# An antibody Fv against a Nitrospirota cupin

The target was a cupin domain-containing protein from a Nitrospirota bacterium.

Target sequence: MILRKASDMKRTWCGALIALLWLGGCAAVPSPGAPDFSRPEIADLQAQLERDPIRPGETVRITRLVESPDMSGLLVQIQGAMPPHFHKRTQEVIYLLRGEGMLQLGTERMPIKAGAVVRVPAGRMHTFTSQGPAPAVFFVVTTPRWDEQDRVMAPE

Starting Fv, numbered sequentially along each chain: VH: EVQLVESGGGLVQPGGSLRLSCAASGFGLFIFAMHWVRQAPGKGLEWVASISGLFGITSYADSVKGRFTISADTSKNTAYLQMNSLRAEDTAVYYCARSSRLPDKSGGGYTNVIDYWGQGTLVTVSS VL: DIQMTQSPSSLSASVGDRVTITCRASQSINSNLAWYQQKPGKAPKLLIYSASTLQSGVPSRFSGSRSGTDFTLTISSLQPEDFATYYCQQSLNDVFTFGQGTKVEIK

Predicted starting complex, target first:
Amino acid sequence: MILRKASDMKRTWCGALIALLWLGGCAAVPSPGAPDFSRPEIADLQAQLERDPIRPGETVRITRLVESPDMSGLLVQIQGAMPPHFHKRTQEVIYLLRGEGMLQLGTERMPIKAGAVVRVPAGRMHTFTSQGPAPAVFFVVTTPRWDEQDRVMAPE
Amino acid sequence: EVQLVESGGGLVQPGGSLRLSCAASGFGLFIFAMHWVRQAPGKGLEWVASISGLFGITSYADSVKGRFTISADTSKNTAYLQMNSLRAEDTAVYYCARSSRLPDKSGGGYTNVIDYWGQGTLVTVSS
Amino acid sequence: DIQMTQSPSSLSASVGDRVTITCRASQSINSNLAWYQQKPGKAPKLLIYSASTLQSGVPSRFSGSRSGTDFTLTISSLQPEDFATYYCQQSLNDVFTFGQGTKVEIK
């Protein structure tokens, strides 16, 4: 029910350089997961689906594909109904690559199928219910970069 | 366990049609690319057709283009080969196969590698 | 439009022999080459992919190598269960092409 993300931890490593600690200093070491945004990124959607398929019992599975400080590109697989939610400061452009279902934006409900492109403004309550025999597959771009802490779940 | 089971083979006259089926289990057809490969009696392997997993993009060998159609039904987890305008040279055992999308070690690209095969179904085109 | 030329078409060997089979691609295919084993009346079985990567469950006596557009399958010490037909296959540009096959027979 709660969205599960296998994200890397982003933190400053203090003490990773033992020799520096003996000298009374703590060097700021970049997080092991700190991305190098100066390099191009290439992802293969088919390979990512094979490696990271949505599992039985999961409602949504999110795979990071590409990223910059200003955006994230995500592969999102959905089966069943997502809980309603919104993003405080993040807008999304969602592209339904395969599947179909009911998109709800605020109080509006719209059926969508593969080929649909939807912009979800920041602060707008939304959810999606998959209605096909296979999980729905989206490519999602967020601006700014995706931050799980920016998401707010609606009360049941 | 991954399993592929072909059916629909048989005897057909030239100019006739057949539809082969490939029932898949142990994986979702929506995820993986599927292929048909044939083998004429006493001959080598010949690729016939492919359908990609995510986008459903099809490709065909020149020898069958315009006559054969590959498709998939994800609700039944089954791939199909519709064969029309059959000729004597289409006589073969037809194998259904799955591929995995794997990185090319020498480059940054990806390619499909056939990793599972069915046991085949015989198609005989004879008057 | 890539042609795969496989040689020899057949060979005879004894248990314990070192066996080599070659495939040549008509143009560069990088490392996009797989090797398959097929026994009579059976479906092919993947042995090696990406020119040299051994498939899970395949005995270590099988190995593959690449030199430019030339690819080699080696069986370091032939076993009774290795008498079969072997095929190379490339998949560059979403078109699969098989070599003609090499039948390995008992001497």

Every structure and outcome here came from a prediction model, and none was measured in an assay.

## The VH loops around target D44–E50

The first design made the swaps VH L54→Q + Y110→E. L54 had rested against target L45 and formed backbone hydrogen bonds with Q46 and R98, while Y110 lay against target D44 and A47. Computed binding fell sharply, and the model could not place the Fv reliably. Both swaps reduced nonpolar surface, and a glutamate might also have been repelled by target D44.

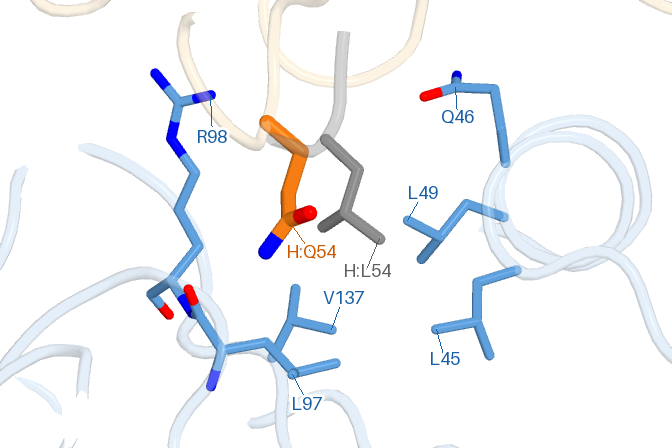
VH L54→Q is overlaid on the parent's pose near target L45, Q46 and R98, with the old side chain gray, the new one orange and target residues blue. In every panel, a dashed line is a polar contact in that particular model; some don't hold up in repeat predictions, and the text doesn't count them.

Next came VH F32→N + L54→I + S100→N. Beyond the contacts of L54, F32 had leaned on target E50, which S100 only grazed. This design was far less likely to bind, by the model, and had no dependable pose. Losing the ring at 32 or moving the branch point at 54 could each have spoiled the fit.

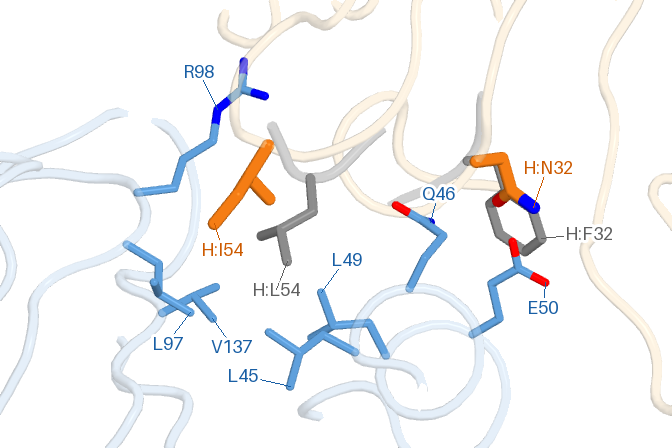
VH L54→I + F32→N are overlaid on the parent's pose beside target L45, Q46, E50 and R98.

VH F32→I + F55→Y + Y110→K again changed the rings facing target E50 and D44, along with F55, which just reached target L97. The result was predicted to bind much worse, and its position was uncertain. Lysine might seem a natural partner for D44, but any attraction apparently failed to offset what the combined swaps cost.

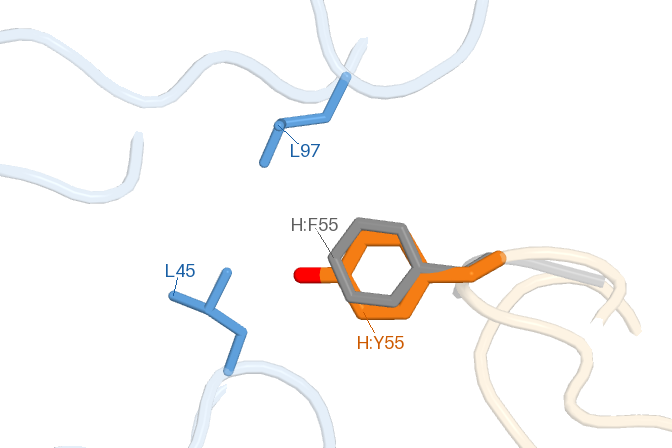
VH F55→Y is overlaid on the parent's pose near target L45 and L97.

VH L54→P + S100→E + R101→H revisited L54 and S100 and removed a well-connected arginine. R101 had formed a salt bridge with target D44, lain along D44, Q46 and A47, and made a backbone hydrogen bond with E50. A far weaker binder was expected, with no trustworthy pose. Histidine is shorter and mostly neutral, so it probably could not keep the salt bridge, although proline could also have distorted CDR-H2.

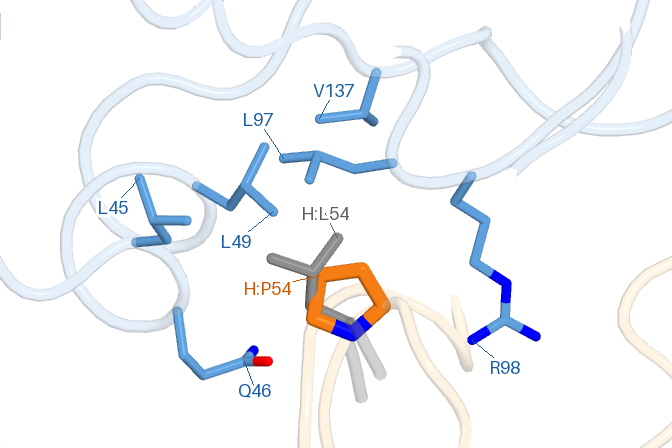
VH L54→P is overlaid on the parent's pose among target L45, Q46, L49 and R98.

## CDR-H1 and the target's R98 and A134

In VH F30→G + I31→L + Y110→H, the ring over target D44 and A47 changed together with part of CDR-H1. F30 had touched target R98 and A134, and I31 had met L49 and E50 while making a backbone hydrogen bond with Q46. Computed binding dropped steeply, and no convincing complex emerged. Glycine offers no side chain to replace a phenyl ring, which was one plausible cause.

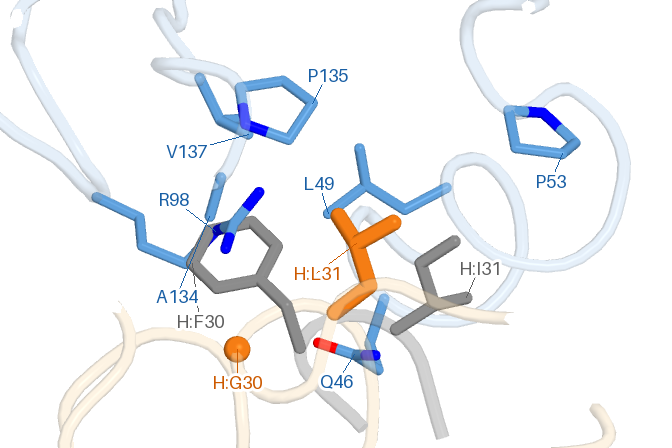
VH I31→L + F30→G are shown with target Q46, L49, R98 and A134.

VH F30→V + F32→K + L54→E replaced the nonpolar residues beside target A134, E50 and L45, respectively. The model rated this design much less likely to bind and could not settle on a pose. These surfaces may have needed nonpolar cover more than nearby charges. The starting Fv remained the parent sequence.

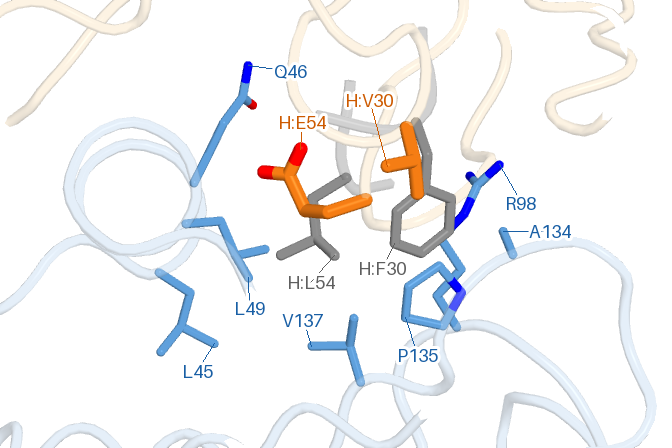
VH L54→E + F30→V are shown near target L45, R98 and A134.

## CDR-H2 between target Q46 and R98

VH S52→N + G53→Y altered a serine with no lasting target contact and a glycine that made a backbone hydrogen bond with target R98. The design was predicted to bind better and became the parent sequence.

N52 hydrogen-bonded to target Q46. Y53 kept the backbone bond, added further hydrogen bonding to R98 and lay against it. Nearby, VH F30 left R98, and VH L54 traded its backbone bond with Q46 for close packing. Amides pair readily with glutamine, and aromatic rings suit arginine, so either swap could have helped.

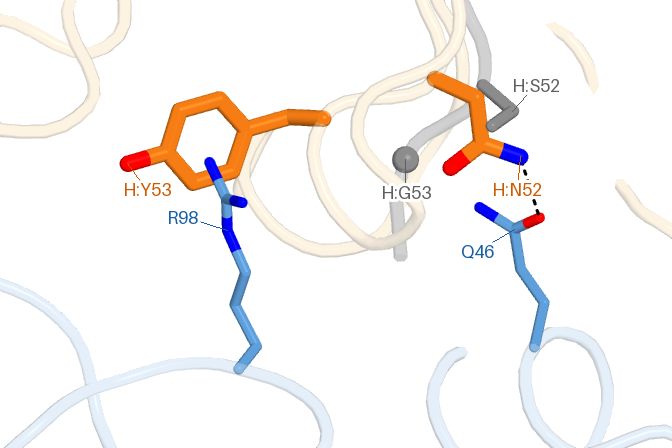
VH G53→Y + S52→N are shown with target Q46 and R98.

## The rim of the interface

The following design combined VH F30→Y + A33→S + VL S31→N. F30 now sat against target A134 and P135, A33 brushed target Q46, and VL S31 had no steady contact. Computed binding went up, and all three swaps were carried forward.

Y30 retained the ring's contacts and hydrogen-bonded to target Q77, while VH S75 came against target P133. Neither VH S33 nor VL N31 engaged the target consistently. The added hydroxyl at 30 was a possible explanation, but it was never tested alone.

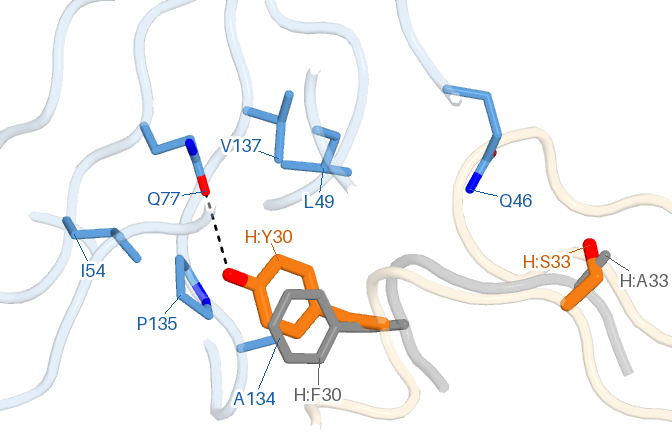
VH F30→Y + A33→S are shown near target Q46, Q77, A134 and P135.

VH G28→R + I57→T + G109→L changed residues that had no sustained contact with the target. This was expected to be a stronger binder, and it became the parent sequence.

The new side chains made no steady contacts either. VH R101 gained packing with target E50 and lost it with D44, though the salt bridge survived, and VH S75 left target P133. These shifts did not clearly explain the gain. Replacing glycines may have steadied the loops.

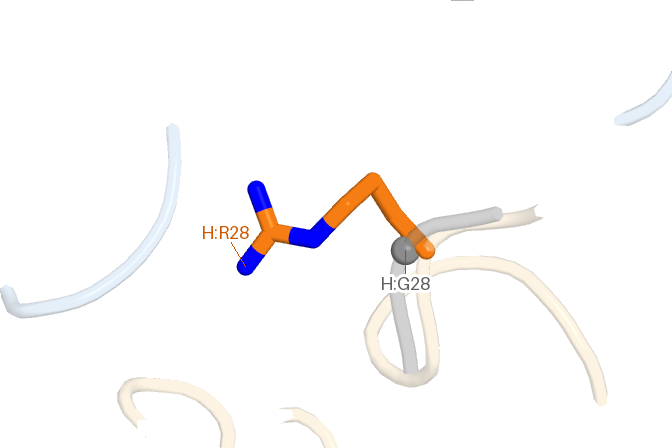
VH G28→R is shown with no target residue close enough to draw.

## CDR-H1 and CDR-H3 along the target helix

VH Y30→I + I31→L + R101→D came next. In the parent sequence, Y30 touched target A134 and P135, without the earlier Q77 bond. I31 bonded to target Q46 and met L49, E50 and P53, while R101 ran from its D44 salt bridge to backbone bonds with E50 and R51. The design was predicted to bind far worse and had no reliable pose. An aspartate near target D44 and E50 probably turned attraction into repulsion, though the CDR-H1 swaps may have contributed.

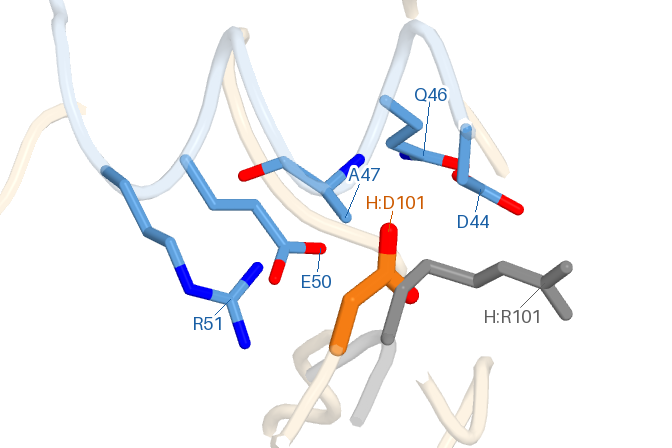
VH R101→D is overlaid on the parent's pose beside target D44, E50 and R51.

VH Y30→W + Y53→P + Y110→W replaced the tyrosines lying against target A134 and P135, R98, and D44 and A47, respectively. By the model, it was less likely to bind.

W30 spread onto target L49, R98 and V137, and W110 shifted to I42, A43 and D44, leaving A47. P53 kept the backbone bond to R98 but lost the packing. VH L54 gained contact with R98, and VH S33 bonded to Q46. The new contacts did not add up to an improvement, perhaps because the ring at 53 mattered more.

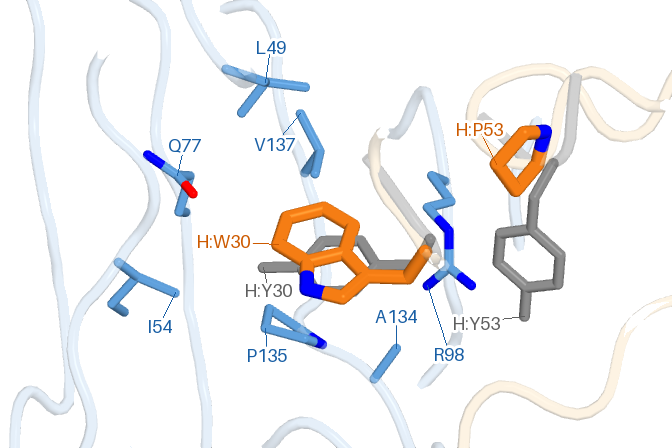
VH Y30→W + Y53→P are shown near target L49, R98, A134 and P135.

In VH S100→H + P103→Q, the old residues had only skimmed target E50 and R51, respectively. Computed binding went down by a wide margin. H100 still just grazed E50, and Q103 made no steady contact, so the contacts explained little. A small residue and a rigid proline may have been shaping CDR-H3.

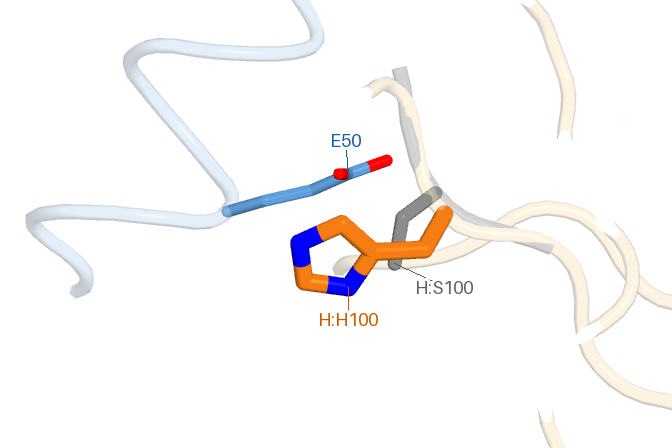
VH S100→H is shown beside target E50.

## CDR-H2 and the target's L97

VH N52→R + F55→I removed the asparagine bonded to target Q46 and a ring that now rested on Q46 and L97. A much weaker binder was expected.

Neither new residue held a contact. VH Y53 lost its backbone bond to target R98, L54 left target L49, and R101 lost packing with E50, while Y30 gained packing and a backbone bond with R98. The spread of changes suggested that the Fv had shifted in its seat.

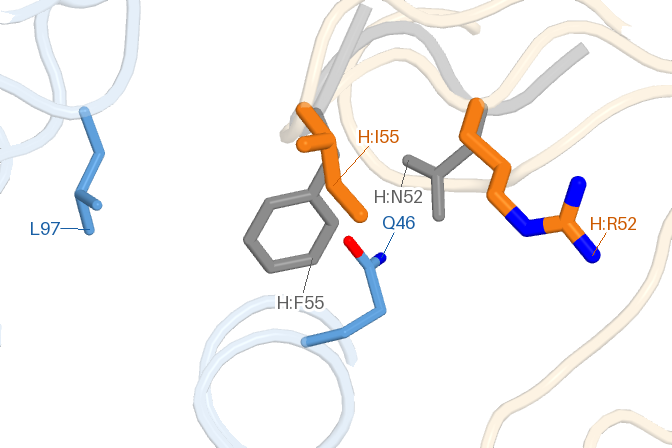
VH F55→I + N52→R are shown with target Q46 and L97.

VH Y30→S + L54→F + F55→I replaced the rings at target A134 and L97, plus the leucine nestled among target Q46, L49, L97 and V137. The model made this design far less likely to bind.

S30 scarcely reached A134, and I55 again had no steady contact. F54 touched L45, Q46, L49, R98 and V137 but not L97, while VH R28 bonded to target Q79 and met P135. These additions seemingly could not make up for the lost rings.

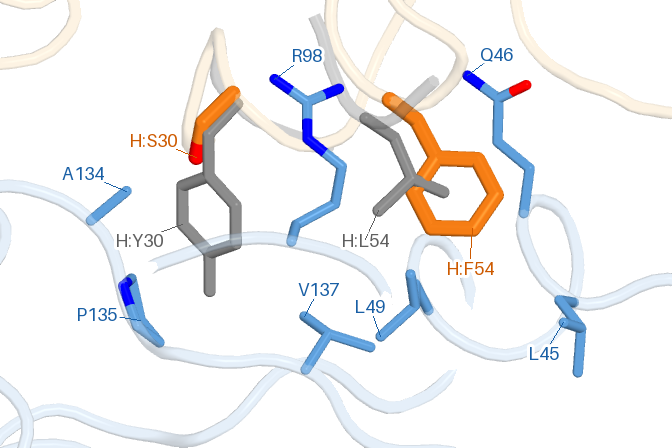
VH L54→F + Y30→S are shown among target L45, L49, R98 and A134.

## What this target wants

The best design overall carried VH G28→R + F30→Y + A33→S + S52→N + G53→Y + I57→T + G109→L + VL S31→N. It was predicted to bind far better than the starting Fv, with a confidently modelled interface.

Its sequence: VH: EVQLVESGGGLVQPGGSLRLSCAASGFRLYIFSMHWVRQAPGKGLEWVASINYLFGTTSYADSVKGRFTISADTSKNTAYLQMNSLRAEDTAVYYCARSSRLPDKSGGLYTNVIDYWGQGTLVTVSS VL: DIQMTQSPSSLSASVGDRVTITCRASQSINNNLAWYQQKPGKAPKLLIYSASTLQSGVPSRFSGSRSGTDFTLTISSLQPEDFATYYCQQSLNDVFTFGQGTKVEIK

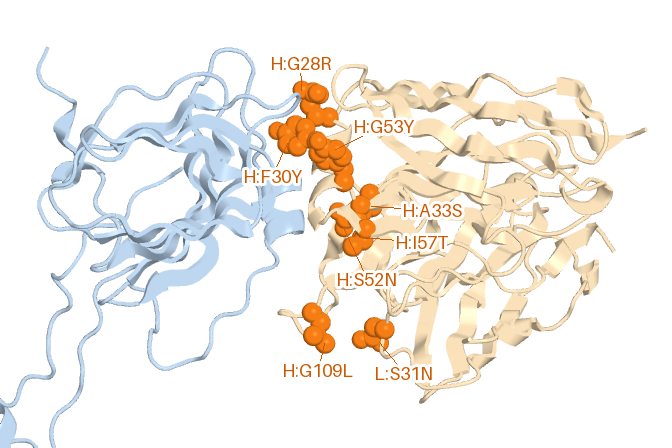
The final complex is shown with the target pale blue, the binder pale orange and side chains that differ from the start as orange spheres.

The predictions favored an interface carried by VH. In CDR-H1, they favored tyrosine at 30 against target A134 and P135, with I31 and F32 along the helix at L49 and E50. In CDR-H2, they favored an amide at 52 for target Q46, a ring at 53 for R98, leucine at 54 among L49, L97 and V137, and phenylalanine at 55 over Q46 and L97. In CDR-H3, they favored a long, positive R101 for target D44 and tyrosine at 110 over D44 and A47.

They disfavored designs that removed those rings, replaced L54, put acidic residues near target D44 and E50, or disturbed VH S100 and P103. Because swaps always came in groups, each preference remains an inference.